# Reshaping a minibinder against an alphaproteobacterial transcriptional regulator

The target was a transcriptional regulator from Alphaproteobacteria, or possibly one domain of it. Its site was a mostly helical, largely hydrophobic surface edged with charged residues, facing a 70-residue helical minibinder. All structures and outcomes here were predicted by a model, and although plausible, none was checked by experiment.

Target sequence: MEKLDAIEAFAALAQTTRMDAFRTIVMHEPDGIAAGEVSRILNVPQNTMSTHLAILSRAGLISSERQGRLIIYRVSFDKLREAVSFLLQDCCVGHPDICTPLIGDIIPCCTPRDEFQNCKSGDSTDIRHDVPDAVR

Starting binder: PSPASELAQRQFDEAVEKVGNRKLVEYVFNRASSLFRDYLKENGNDDDDEDEIVMGAAAAALSLLLLFSS

Each round made swaps in the best design so far and was compared with it. Swapped residues always belonged to the binder, and the partners they touched to the target.

## The hydrophobic center and its borders

Round 1 combined Tyr27→His and Leu67→Thr. Tyr27 had rested against target Leu88, Cys91, His95 and Ile98, hydrogen-bonding to the Cys91 backbone, while Leu67 touched Val26 and Phe77. Predicted affinity increased, and both swaps were kept. His27 retained only His95 and Ile98, whereas Thr67 added Leu80. The smaller side chains may have fitted more easily, but their contributions could not be separated.

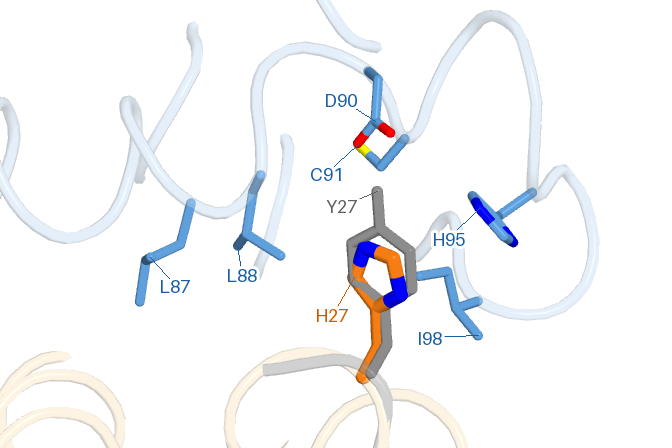
Tyr27→His near Leu88, Cys91, His95 and Ile98, with the old side chain gray, the new one orange and target residues blue. In every panel, a dashed line is a polar contact in that particular model; the text follows the consensus of the predictions, so the two can differ.

Round 2 tried Ala57→Val in helix 3, where alanine only grazed target Phe10 and Ala14. Computed binding went down sharply, and the swap was dropped. Valine pressed against Phe10, suggesting that the gap was too tight for a branched side chain.

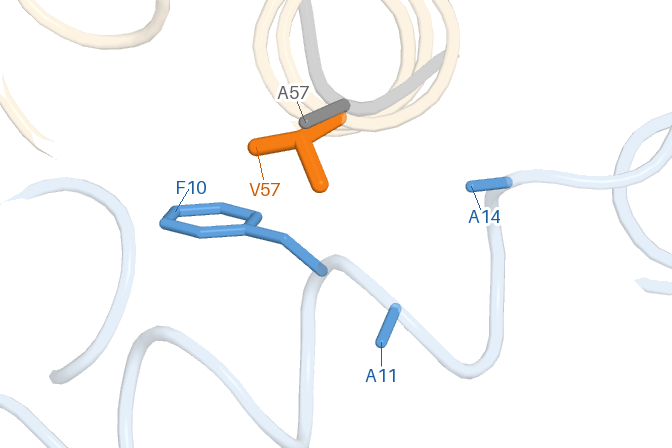
Ala57→Val beside target Phe10, Ala11 and Ala14.

Round 3 made Leu64→Ile, amid target Phe10, Leu13, Phe22, Leu80 and Val84. The design was more likely to bind, by the model, and became the best design so far. Isoleucine kept every partner except Phe22. Its shape may have suited this greasy pocket better, though the contacts alone did not explain the gain.

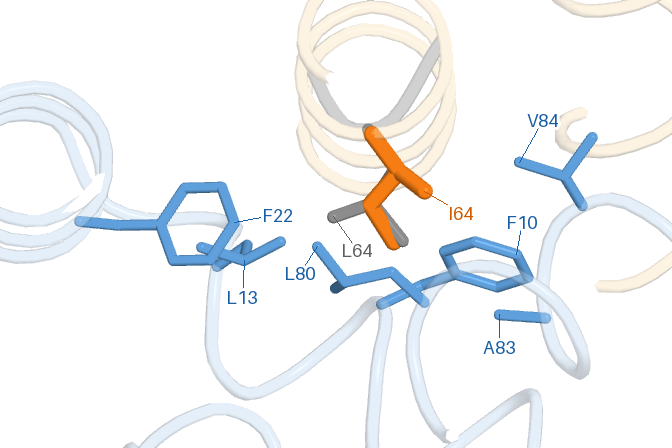
Leu64→Ile among target Phe10, Leu13, Phe22, Leu80 and Val84.

## The target's first helix and Arg23

Round 4 paired Tyr39→His with Leu66→Ile. Tyr39 had covered target Leu4 and Ile7, and Leu66 skimmed Arg23. Predicted affinity was essentially unchanged, so neither was adopted. His39 held only Ile7, and Ile66 remained peripheral, hinting that the Leu4 contact was dispensable.

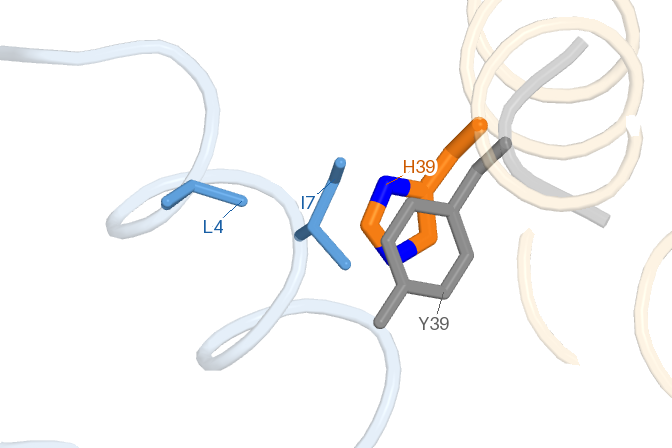
Tyr39→His next to target Leu4 and Ile7.

Round 5 brought Phe36→His and Leu65→Phe. Phe36 had lain against target Ile7, Phe10 and Ala11, while Leu65 brushed Val84. Computed binding fell steeply, and the pair was discarded. His36 lost Ala11, and Phe65 reached Val84 and Leu88. A polar ring on a hydrophobic patch, crowding at position 65, or both could have been responsible.

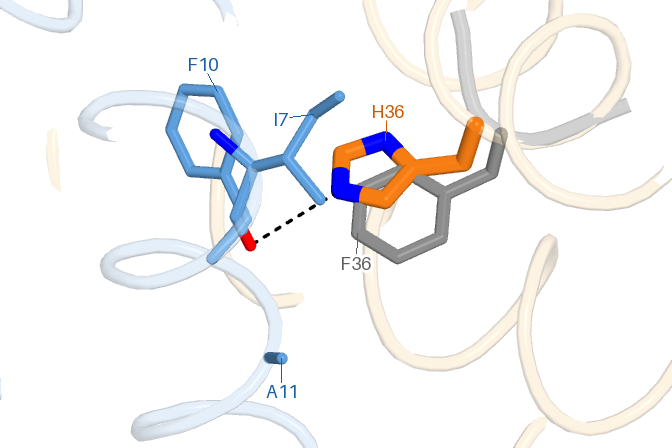
Phe36→His against target Ile7, Phe10 and Ala11.

In round 6, Gln11→Trp replaced a helix 1 residue touching target Met19. By the model, this variant was less likely to bind, and Gln11 stayed. Tryptophan met both Met19 and Arg23, but binder Glu14 lost its salt bridge to Arg23. The bulky ring probably disturbed that arginine's surroundings.

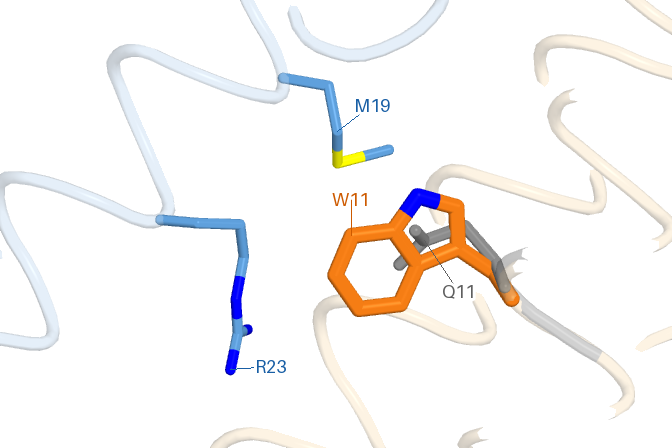
Gln11→Trp near target Met19 and Arg23.

Round 7 tested Phe36→Tyr, adding a hydroxyl to the ring that met target Ile7, Phe10 and Ala11. Predicted affinity decreased, so phenylalanine remained. Tyr36 hydrogen-bonded to the backbone of Ile7 and Ala11 but stopped packing against Ala11. Those bonds apparently did not repay the cost of putting a polar group there.

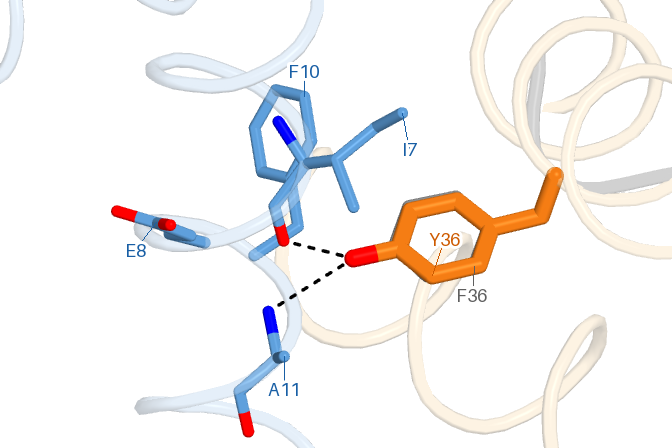
Phe36→Tyr beside target Ile7, Glu8, Phe10 and Ala11.

## Around Leu87 and the neighboring patches

Round 8 joined Ala32→Leu with Phe68→Arg. Ala32 had sat against target Leu87, and Phe68 against Leu80, Arg81 and Ile106. The design was far less likely to bind, by the model, and was abandoned. No reliable complex emerged. Leucine may have overfilled a small space, or arginine may have been unwelcome among hydrophobic residues and beside another positive charge.

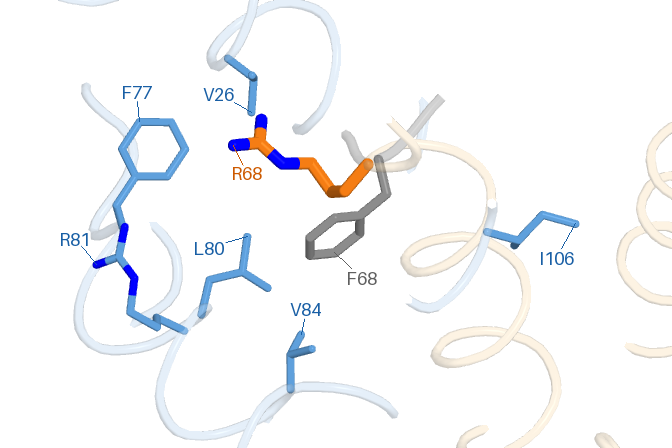
Phe68→Arg near target Leu80, Arg81, Val84 and Ile106.

Round 9 made Leu7→Glu and His27→Tyr. Leu7 had touched target Met19, and His27 had touched His95 and Ile98. Predicted affinity decreased greatly, and neither swap survived. Tyr27 regained Leu88 and Cys91, but Glu7 found no stable partner, and the salt bridge from binder Arg10 to target Asp20 disappeared. Trading a hydrophobic contact for a charge was a plausible, unisolated cause.

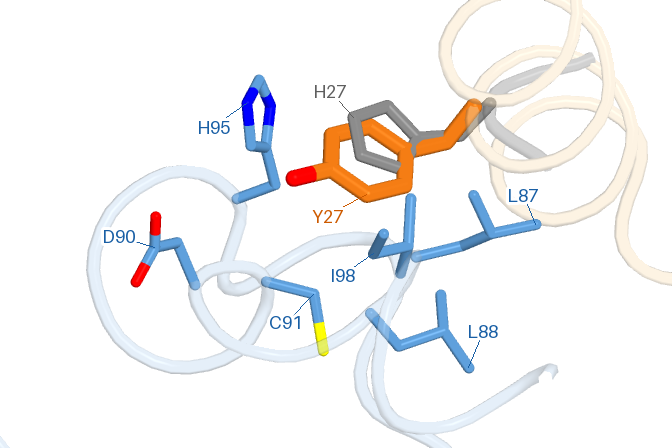
His27→Tyr near target Leu88, Cys91, His95 and Ile98.

Round 10 tried His27→Phe alone, at the same spot beside target His95 and Ile98. Computed binding held about level, and histidine was retained. Phenylalanine added Leu88 and Cys91, while binder Val28 lost its hold on Leu88, so the changes may have offset each other.

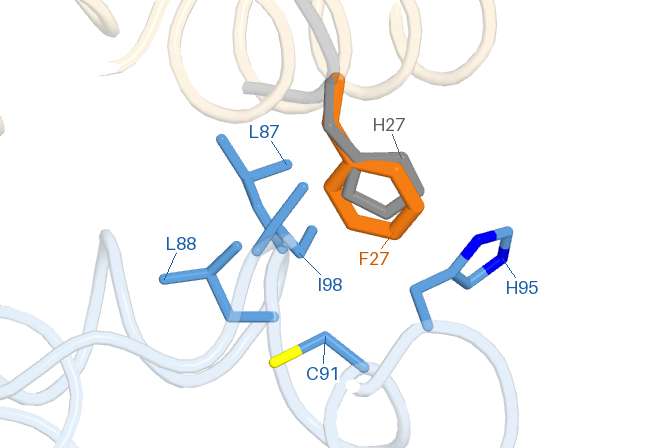
His27→Phe among target Leu88, Cys91, His95 and Ile98.

Round 11 combined Leu35→Val and Ala61→Leu. Leu35 had spanned target Lys3, Ile7, Phe10 and Phe86, and Ala61 abutted Phe10. Computed binding plunged, and both were rejected. The model could not place this binder with confidence. Valine might have left a hollow, while leucine might have collided with Phe10.

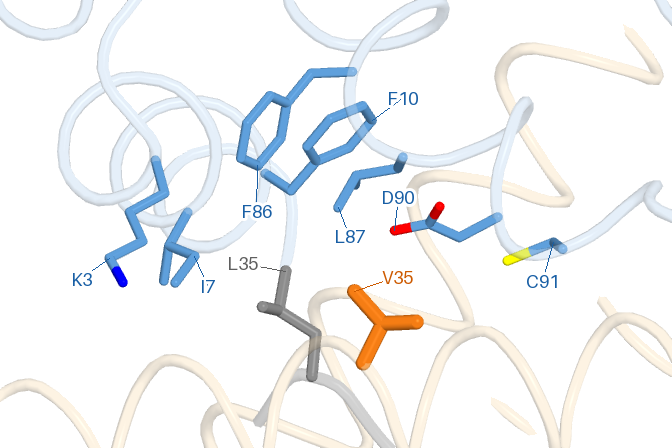
Leu35→Val near target Lys3, Ile7, Phe10 and Phe86.

In round 12, Arg31→His altered a residue that leaned on target Leu87 and hydrogen-bonded to its backbone. Predicted affinity went down, so arginine stayed. Histidine preserved both interactions, leaving the loss poorly explained. Arginine's charge may have mattered, since it paired with target Asp90 in the starting design.

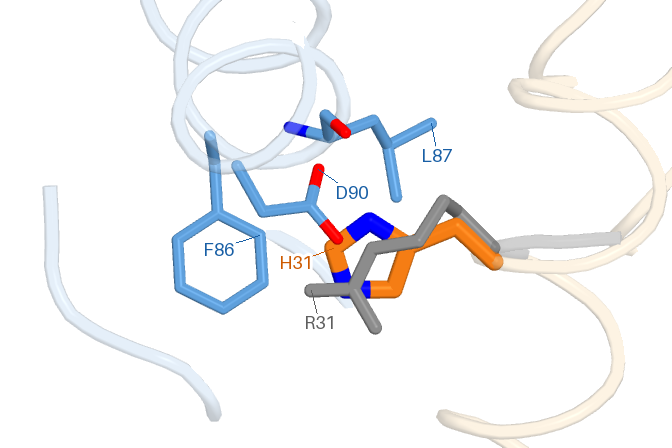
Arg31→His beside target Phe86, Leu87 and Asp90.

## From Leu13 and Met19 to the Asp90 rim

Round 13 made Lys23→Arg, His27→Glu and Ala60→Leu. Binder Lys23 had formed a salt bridge with target Asp97, His27 had met His95 and Ile98, and Ala60 had met Phe10 and Leu13. The model rated the variant much less likely to bind, and it was set aside. It gave no dependable binding arrangement. Crowding by Leu60, or repulsion between Glu27 and the target's nearby aspartates, were possible reasons.

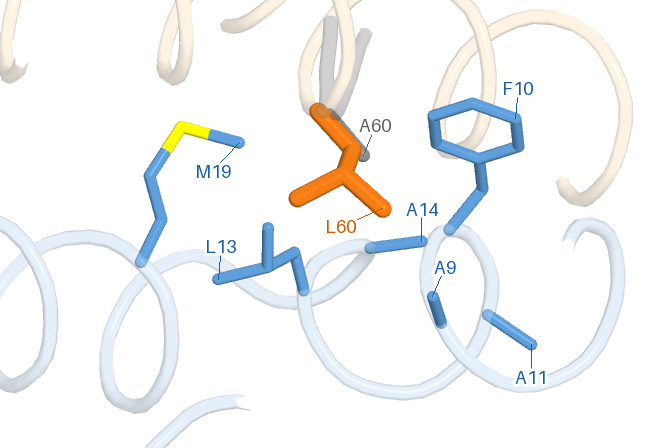
Ala60→Leu, overlaid on the earlier design's pose, near target Phe10, Leu13 and Ala14.

Round 14 introduced Glu14→Leu, Ala60→Gly and Ser63→Glu. Glu14 had paired with target Arg23, Ala60 had touched Phe10 and Leu13, and Ser63 had touched Met19. Computed binding went up, and all three were carried forward. Glu63 took over the Arg23 salt bridge and lay along Leu13, Met19 and Phe22, while Leu14 and Gly60 made only glancing contact. Combining charge pairing with packing in one residue probably helped, though no swap was tested alone.

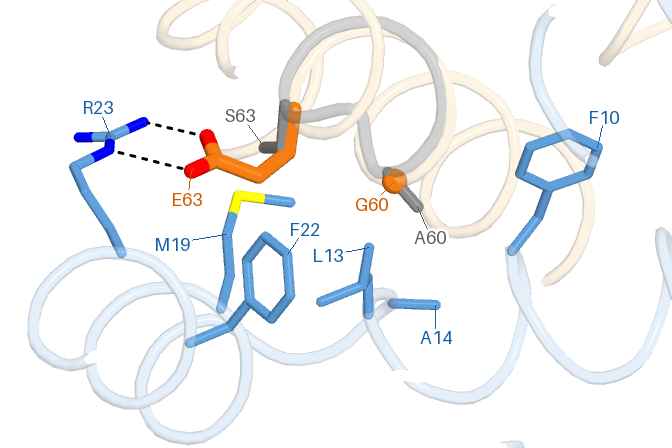
Ser63→Glu and Ala60→Gly near target Phe10, Leu13, Met19, Phe22 and Arg23.

Round 15 paired Arg31→Phe with Tyr39→Ser. Arg31 had engaged target Leu87 and formed a salt bridge with Asp90, while Tyr39 covered Leu4 and Ile7. Predicted affinity decreased, and the pair was dropped. Phe31 lay against Phe86, Leu87 and Asp90 without the polar bonds, and Ser39 scarcely reached Ile7. Either loss could have mattered.

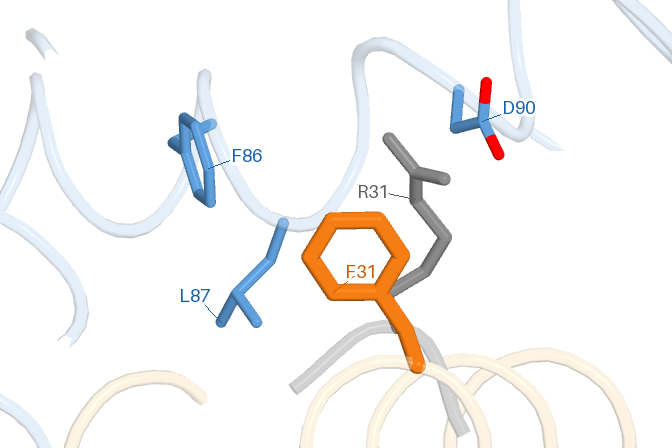
Arg31→Phe against target Phe86, Leu87 and Asp90.

Round 16 tested His27→Arg and Gly60→Ala. His27 had rested on target His95 and Ile98, and Gly60 had grazed Phe10, Leu13 and Met19. By the model, the variant was about equally likely to bind, and it was not adopted. Arg27 gave up Ile98 but touched Leu88, hydrogen-bonded to His95 and paired with Asp90. Ala60 met Phe10, Leu13 and Ala14. Both positions seemed to allow some latitude.

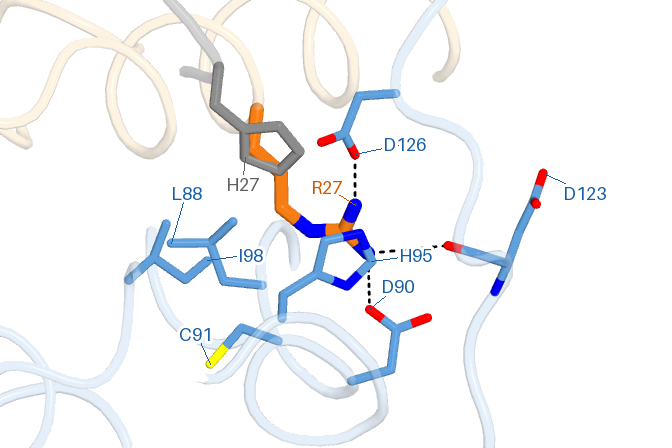
His27→Arg near target Leu88, Asp90, His95 and Ile98.

Round 17 made Leu7→Arg and Val28→Leu. Leu7 had nestled against target Gln15, Thr16 and Met19, and Val28 against Leu88. Computed binding went down by a large margin, and both were discarded. Leu28 added Leu87, but Arg7 only skimmed Thr16, and binder Arg10 again lost target Asp20. As in round 9, a charge at position 7 may have loosened helix 1, although the accompanying swap could have contributed.

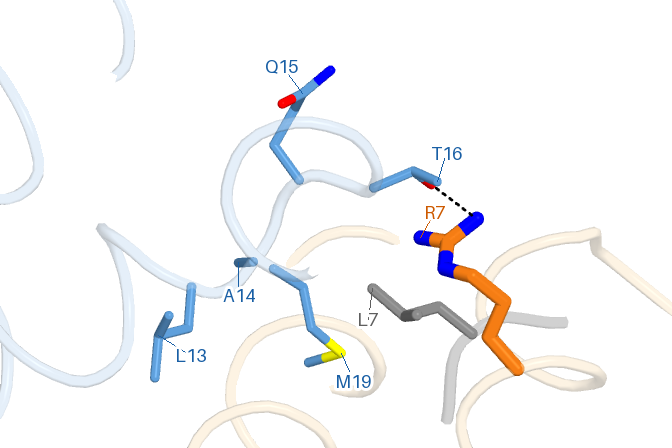
Leu7→Arg beside target Gln15, Thr16 and Met19.

## The whole interface

The best design overall came from round 14 and carried Glu14→Leu, Tyr27→His, Ala60→Gly, Ser63→Glu, Leu64→Ile and Leu67→Thr. Its predicted affinity was far higher than the starting binder's, and its interface was modelled with confidence.

Final binder: PSPASELAQRQFDLAVEKVGNRKLVEHVFNRASSLFRDYLKENGNDDDDEDEIVMGAAAGALEILLTFSS

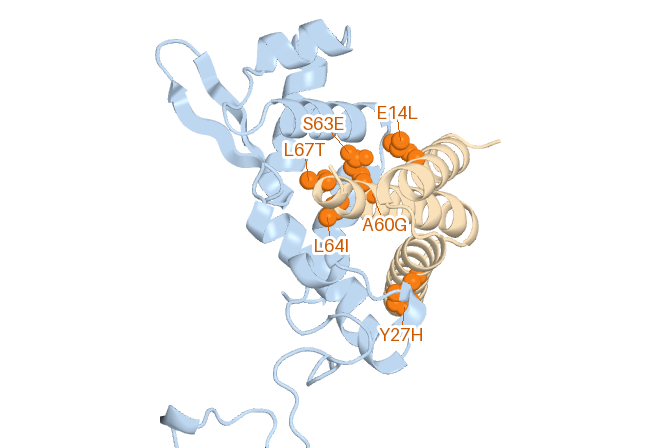
The final complex, with the target pale blue, the binder pale orange and side chains that differ from the start as orange spheres.

The predictions favored a closely fitted hydrophobic center. Binder Leu35, Phe36 and Ile64 surrounded target Phe10, with Phe68 covering the Leu80 patch and Leu7 meeting Met19. The clearest preferences, from single swaps, were isoleucine over leucine at 64, phenylalanine over tyrosine at 36 and alanine over valine at 57. Combined swaps also pointed toward small residues at binder positions 32, 60 and 61.

Around that center, the model favored long, charged side chains that also packed: binder Glu63 toward target Arg23, and binder Arg31 toward Asp90. Binder position 27 accepted histidine or phenylalanine, and arginine in a paired swap, while threonine served at 67.

The predictions argued against bulk beside target Phe10, tryptophan at binder position 11 and polar rings at 36, and more tentatively against charges at 7 or 68. Extra contacts alone did not reliably raise predicted affinity on this surface.